Swapping nanobody loop residues against an HTH AsnC-type protein

The target is a bacterial HTH AsnC-type domain-containing protein.

Target sequence: MDIFDARLLNALQSRARATAEELSALVGLSPDACRKRVARLRASGLIEAEIAILDPARAGRGLMLIVEVTLQNERKRDLDRFKSAMQAAPEVMQCYYVTGNADFILMISARDMAEYEAFTRRHFFAEDNVLRFRTSAVMDRVKTGFAIPVEGD

Starting nanobody, numbered sequentially rather than by an antibody scheme: EVQLVESGGGLVKPGGSLRLSCAASGRTSIISIMAWFRQAPGKEREFVSAIDWFGLTRYADSVKGRFTISRDNAKNSLYLQMNSLRAEDTAVYYCAASPYNLKRFTADDFDYWGQGTLVTVSS

Predicted starting complex, target first:
Amino acid sequence: MDIFDARLLNALQSRARATAEELSALVGLSPDACRKRVARLRASGLIEAEIAILDPARAGRGLMLIVEVTLQNERKRDLDRFKSAMQAAPEVMQCYYVTGNADFILMISARDMAEYEAFTRRHFFAEDNVLRFRTSAVMDRVKTGFAIPVEGD
Amino acid sequence: EVQLVESGGGLVKPGGSLRLSCAASGRTSIISIMAWFRQAPGKEREFVSAIDWFGLTRYADSVKGRFTISRDNAKNSLYLQMNSLRAEDTAVYYCAASPYNLKRFTADDFDYWGQGTLVTVSS
């Protein structure tokens, strides 16, 4: 990956809808060279996805929660069952299987506390293998996003 | 750090009532569950009642229908209303708190404990 690929990737991570003309001005290549490089970067799979990022409050789901979950049993089938349930749950924005005191860390959006309480009944209290969980309500979204800094060789 | 202080214990006749209080202070925002445990002479500490972050309550079978747990979040206080008291309710009652929402309530799962308050039910 060269310096121009790195510049394009850094630009696209903040301006995904940037035109070839806008990218050309930012990275110092012709618009056609930018188009060709971006096409190659997409085809390689380095650009994993291109998605809209919503404002949670304006979308009506402004209650943001970080949840640590501990399971009783960590056999493969138990882990797969929990992973599948979290993958299917629309309230769960992110789910990580982690090292440390908890087994999973979740990022959850909800309309209000009643919706979150109902979520915990369905997914934590009703599931025998969930031992305990700890909820942190997000007070301020200081920095959120998916940006990965890229440097050229 | 969280500090818990119980009060309201005393001597009462069978069939009587008492109300226990527990004041929480310090870093109370970390508390998810508060609970009452009790320890009779010569016995292990046993679960009595809990109230979780959502306000859902749980009771040991031996006290169900006679005891009512409540919580005042504005005062950071936990209460236990004990009615129809029996001799077997005689114990030191402990307030406990955990930063976790728990499904099963053992003493090992609670991080913070009060000093205890004695309840004696005797003729």
């Amino acid at each position: 990956m060269d310096i121009f690929d790195a510049r394009l990737l850094n630009a696209l991570q903040s301006r995904a809808r940037a035109t070839a003309e806008e990218l050309s001005a930012l990275v110092g290549l012709s618009p056609d060279a930018c188009r060709k490089r971006v096409a190659r970067l997409r085809a390689s799979g380095l650009i994993e996805a291109e998605i809209a990022i919503l404002d949670p409050a304006r979308a009506g789901r402004g209650l943001m929660l970080i949840v640590e979950v501990t399971l009783q049993n960590e056999r493969k089938r138990d882990l797969d069952r929990f992973k599948s349930a979290m993958q299917a749950a629309p309230e769960v924005m992110q789910c990580y299987y982690v090292t440390g005191n908890a087994d999973f860390i979740l990022m959850i959006s909800a309309r209000d506390m009643a919706e979150y309480e109902a979520f915990t009944r369905r997914h934590f209290f009703a599931e025998d293998n969930v031992l305990r969980f700890r909820t942190s309500a997000v007070m301020d979204r200081v920095k959120t996003g998916f940006a990965i800094p890229v440097e050229g060789d | 750090e969280v500090q818990l202080v119980e009060s309201g214990g005393g001597l009462v006749k069978p069939g009587g009532s008492l109300r226990l209080s527990c004041a929480a202070s310090g870093r109370t925002s970390i508390i998810s569950i508060m609970a009452w445990f009790r320890q009779a002479p010569g016995k292990e500490r046993e679960f009595v009642s809990a109230i979780d972050w959502f306000g859902l309550t749980r009771y040991a079978d031996s006290v169900k229908g006679r005891f009512t747990i409540s919580r005042d979040n504005a005062k950071n206080s936990l209460y236990l209303q004990m009615n129809s008291l029996r001799a077997e309710d005689t114990a030191v009652y402990y307030c406990a708190a955990s930063p976790y929402n728990l499904k099963r309530f053992t003493a090992d799962d609670f991080d913070y404990w009060g000093q205890g308050t004695l309840v004696t039910v005797s003729s």

All structures and binding outcomes here are computed predictions, with no affinity measurements behind them.

The first candidate swaps W to M at position 53, Y to I at 100 and K to Y at 103, and is predicted to bind far more weakly. In the parent sequence, W53 of CDR2 rests on target M113, Y116 and T135. In CDR3, Y100 lies against target R132 and R134, while K103 hydrogen-bonds to the target backbone at F124, E127 and V130, a pattern tyrosine probably cannot reproduce. The candidate has no reliable pose, so its own contacts are unknown.

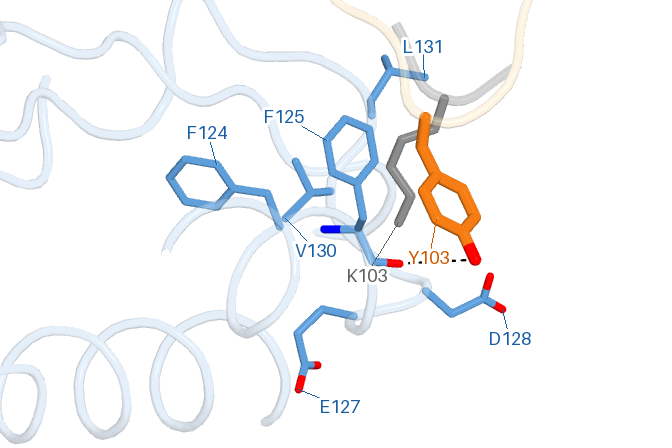
K to Y at position 103 beside target F124, E127 and V130, with the old side chain gray, the new one orange and the target blue. Only one of the repeated predictions is pictured each time, with dashes for its possible hydrogen bonds; the text counts only contacts that most of the models share.

With Y to I at position 100, N to M at 101 and L to W at 102, predicted binding is reduced. The parent's N101 makes a backbone-to-backbone hydrogen bond with target F133, and its L102 only grazes the target. Reshaping three consecutive residues may disturb that pairing, though the new placement is too uncertain to tell.

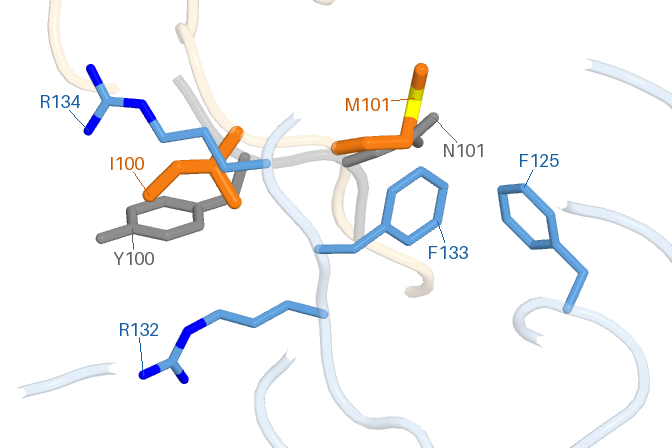
N to M at position 101 and Y to I at 100, with target R132, F133 and R134.

Swapping F to V at position 54 and L to G at 102 gives a poorer predicted binder. F54 sits against the target's helical residues M113, Y116, E117 and T120. No dependable new contacts emerge, but valine would cover less of that surface, and glycine may loosen CDR3.

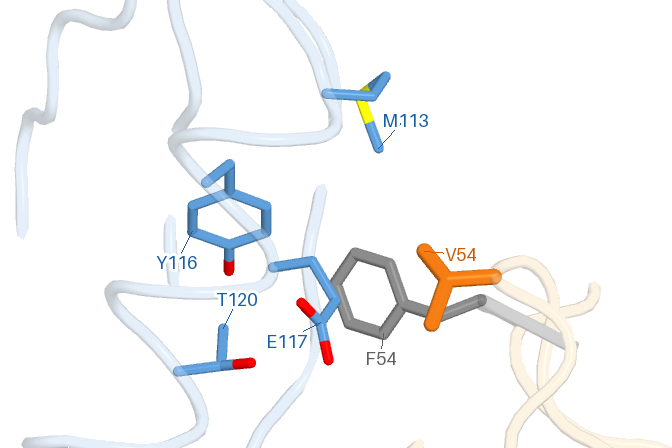
F to V at position 54, with target M113, Y116, E117 and T120.

Next come N to V at position 101 and K to Q at 103, and the modelled interaction gets weaker. The candidate's position is unresolved. In this parent, the shorter, neutral glutamine may fail to replace lysine's hydrogen bonds to the target backbone.

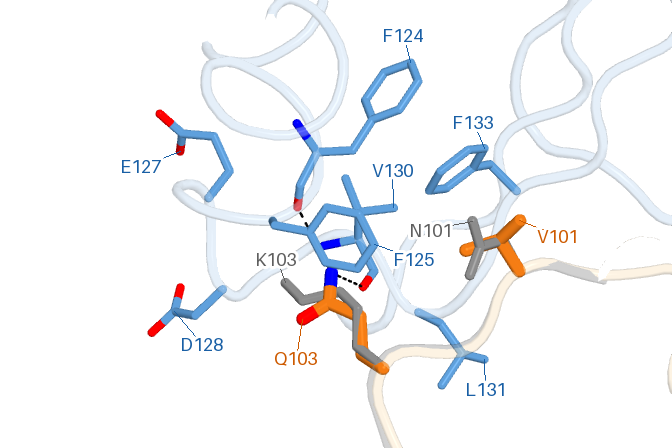
K to Q at position 103 and N to V at 101, with target F124, V130 and F133.

For W to V at position 53, F to K at 54 and L to Y at 102, the predicted effect is strongly negative. Both CDR2 aromatics that covered target M113 and Y116 are gone, which could explain why no convincing complex forms in the model.

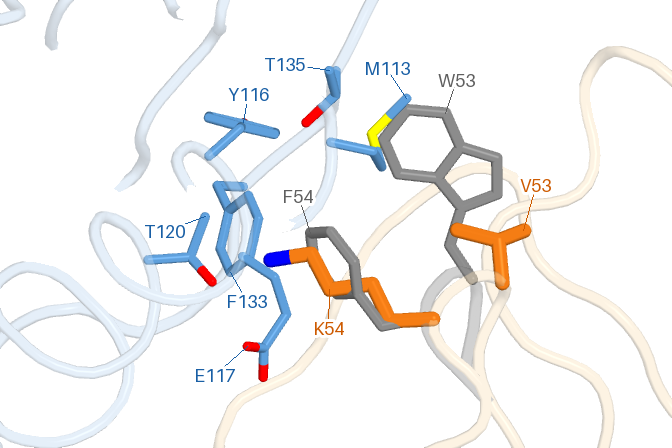
F to K at position 54 and W to V at 53, overlaid on the parent's pose near target M113, Y116 and T135.

Changing F to N at position 54, Y to Q at 100 and K to W at 103 greatly reduces predicted binding. Polar amides replace the rings lying on the target's helix and arginines, and lysine's bonding tip disappears. Both loops plausibly lose their hold, although there is no trustworthy pose to inspect.

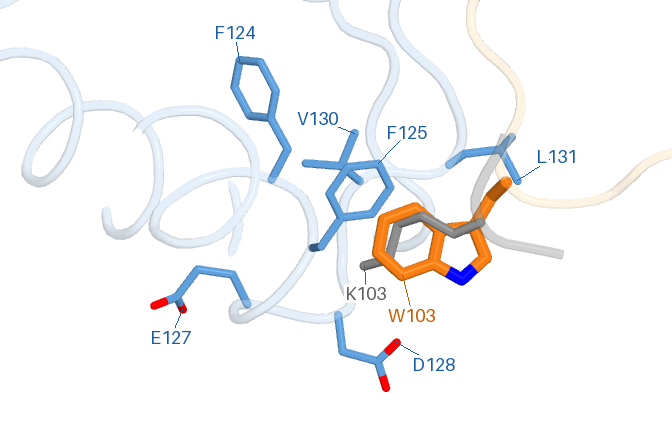
K to W at position 103, with target F124, F125, E127 and V130.

The candidate with F to R at position 54 and L to F at 56 is predicted to bind more weakly. The parent's F54 contacts target E117, which L56 just brushes. Arginine could in principle pair with that glutamate, but the model settles on no arrangement that shows it.

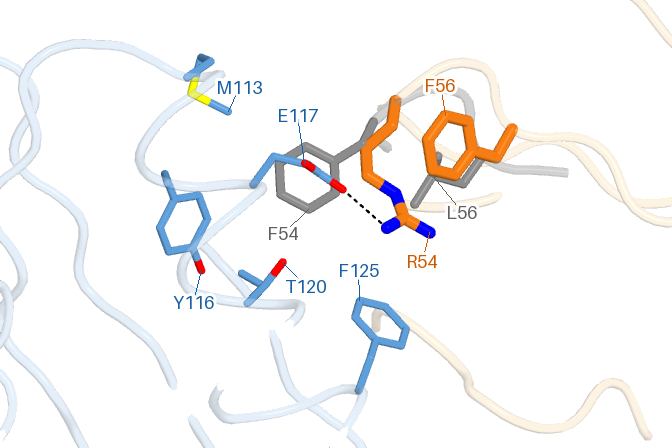
F to R at position 54 and L to F at 56, with target Y116, E117 and F125.

Pairing F to I at position 54 with R to V at 104 makes a much poorer predicted binder. R104 had no consistent target contact, and neither new residue can be placed reliably. Hydrophobicity alone may be insufficient at 54, though an indirect role for R104 remains possible.

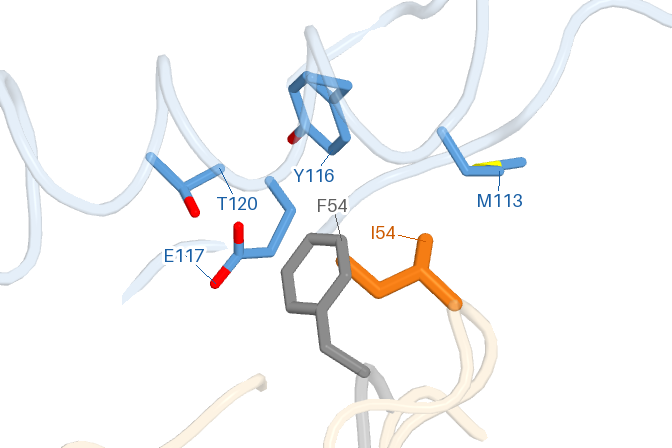
F to I at position 54, with target M113, Y116, E117 and T120.

After F to K at position 54 and P to Y at 99, the modelled interaction gets far weaker. P99 only skims target R134, but its rigidity may shape CDR3. With the pose undetermined, losing that restraint and losing the F54 ring are both plausible causes.

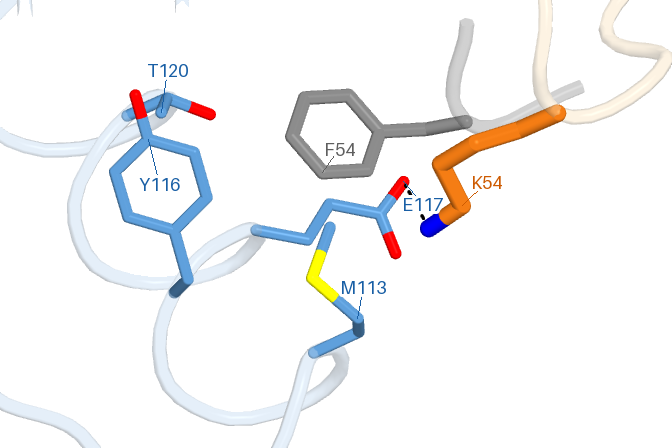
F to K at position 54, with target M113, Y116, E117 and T120.

Swapping D to E at position 52, L to F at 56 and N to D at 101 has a large negative predicted effect. Of the old residues, only N101 engages the target substantially, at F133. A charge beside that ring could be costly to bury, but no credible pose confirms this. The starting nanobody is still the parent sequence.

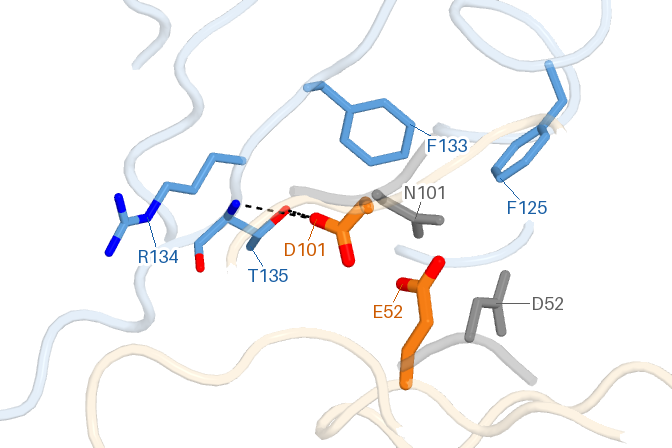
N to D at position 101 and D to E at 52, with target F125, F133 and R134.

With F to W at position 54 and L to R at 56, predicted binding is improved. W54 keeps an aromatic face on target M113, Y116 and E117. Where leucine hardly reached, R56 forms a salt bridge with target E117 and leans on F125, though it lies near the like-charged R121. These contacts apparently outweigh binder W53 losing touch with target Y116 and T135. Both swaps enter the parent sequence.

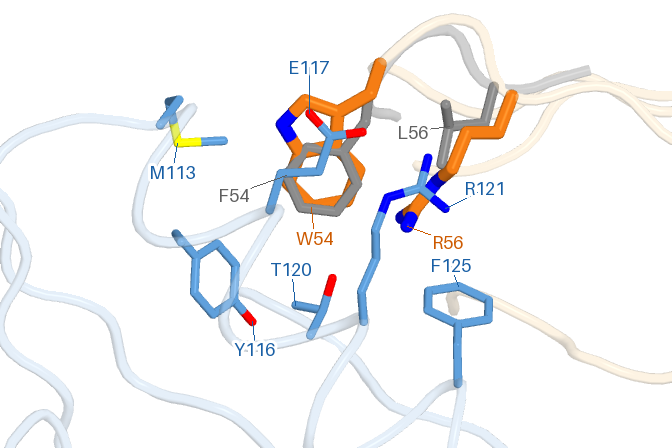
F to W at position 54 and L to R at 56, with target Y116, E117, R121 and F125.

The next candidate has W to M at position 53 and N to V at 101, and is predicted to bind more tightly. M53 preserves tryptophan's remaining contact, with target M113. V101 retains the backbone bond to target F133 and touches both F133 and F125, rings that should suit a nonpolar neighbour. Binder W54 also gains contact with target T120 and F133. Both swaps are kept, although each appeared earlier in a losing combination.

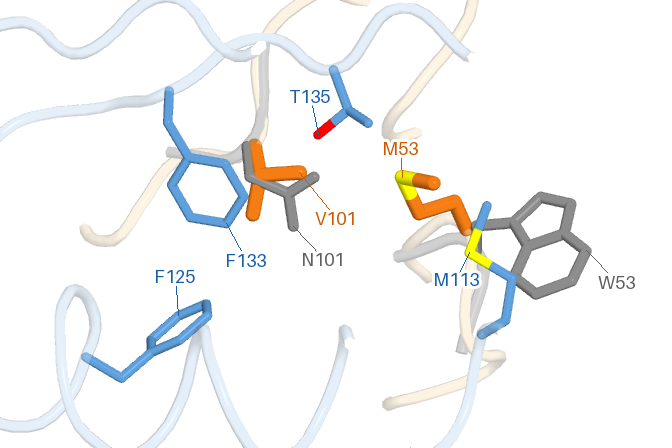
N to V at position 101 and W to M at 53, with target M113, F125 and F133.

Changing R to L at position 56, Y to D at 100 and L to K at 102 sharply reduces predicted binding. D100 gains salt bridges to target R132 and R134, and K102 touches R132 as leucine did. However, L56 gives up the bridge to target E117, and W54 loses a hydrogen bond to the backbone of target M113. The new charge pairs seemingly cannot repay these losses and the missing ring at 100.

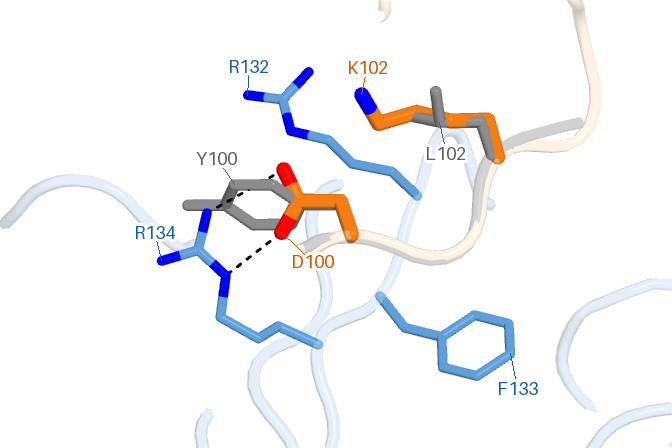
Y to D at position 100 and L to K at 102, with target R132, F133 and R134.

For W to F at position 54 and L to P at 102, the predicted effect is negative. Phenylalanine covers much the same patch but lacks tryptophan's hydrogen bond to target M113. Proline makes only glancing contact with target R132, where leucine packed, and binder K103 trades its contacts with target F124 and F125 for a backbone bond to L131. Either swap could be responsible, and neither is kept.

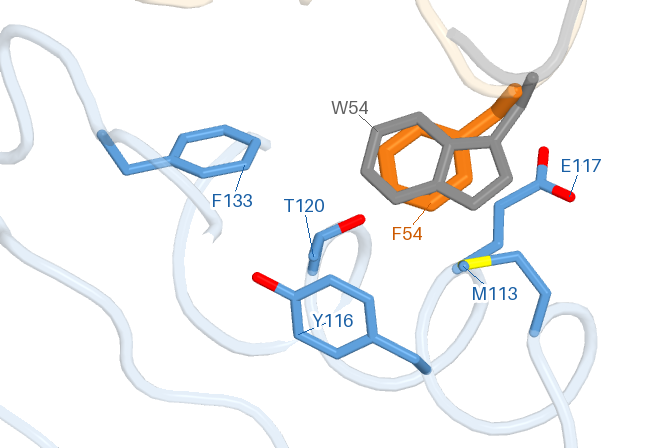
W to F at position 54, with target M113, Y116, E117, T120 and F133.

Combining R to D at position 56, Y to W at 100 and K to Q at 103 yields a better predicted binder. D56 bridges to target R121 instead of E117, turning a likely repulsion into an attraction. W100 keeps tyrosine's contacts with target R132 and R134 and extends to E68 and F133. Q103 gives up lysine's bonds but lies against target L131, pairing backbone to backbone. Meanwhile, binder M53 leaves target M113, and W54 shifts its hydrogen bond to target T120 and reaches F125. All three swaps are carried forward, with no way to divide the credit.

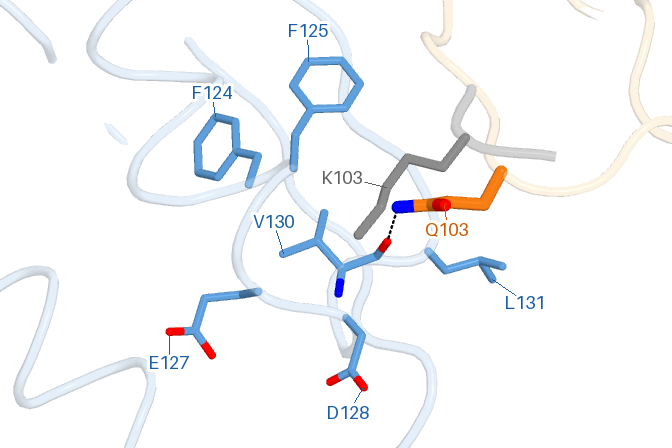
K to Q at position 103, with target F124, E127, V130 and L131.

With D to W at position 52, W to R at 54 and P to H at 99, the modelled interaction becomes much weaker. In the parent, D52 hardly meets target F125, W54 covers the helix and P99 rests on target R134. The candidate cannot be placed with confidence, but the result fits the other losses of an aromatic at 54.

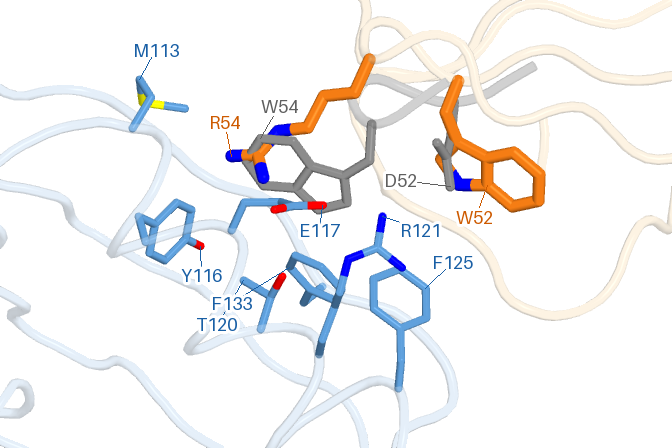
W to R at position 54 and D to W at 52, with target M113, Y116, T120 and F125.

The best design overall carries M53, W54, D56, W100, V101 and Q103. It is a far better predicted binder than the start, with moderate confidence in its modelled interface.

Final sequence: EVQLVESGGGLVKPGGSLRLSCAASGRTSIISIMAWFRQAPGKEREFVSAIDMWGDTRYADSVKGRFTISRDNAKNSLYLQMNSLRAEDTAVYYCAASPWVLQRFTADDFDYWGQGTLVTVSS

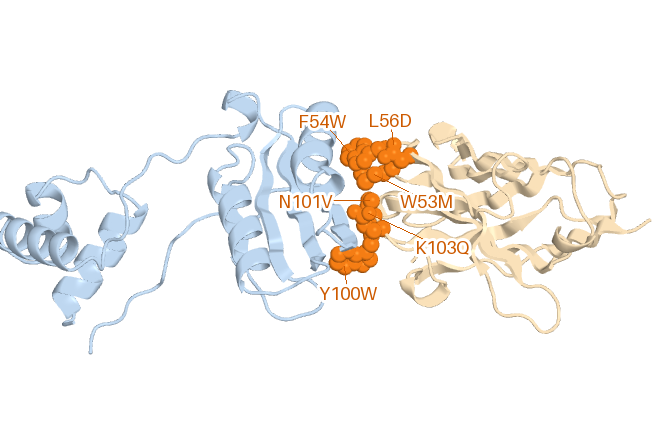
The final complex, with the target pale blue, the binder pale orange and side chains changed from the start as orange spheres.

Against the target's helical patch, the predictions favor a large aromatic at binder position 54, preferably tryptophan, and an aspartate at 56 facing target R121. Along the target strand from L131 to R134, they favor a broad aromatic at binder position 100, a compact nonpolar residue at 101 and glutamine at 103, with the backbones of 101 and 103 paired to the strand. Binder P99, L102 and R104 add packing around them.

The predictions argue against nonaromatic residues at 54 or 100, even when a salt bridge is on offer. Every swap came with others, so these preferences are inferences and may depend on context: V101 and Q103 together reduce predicted binding in the starting nanobody, yet both belong to the best design.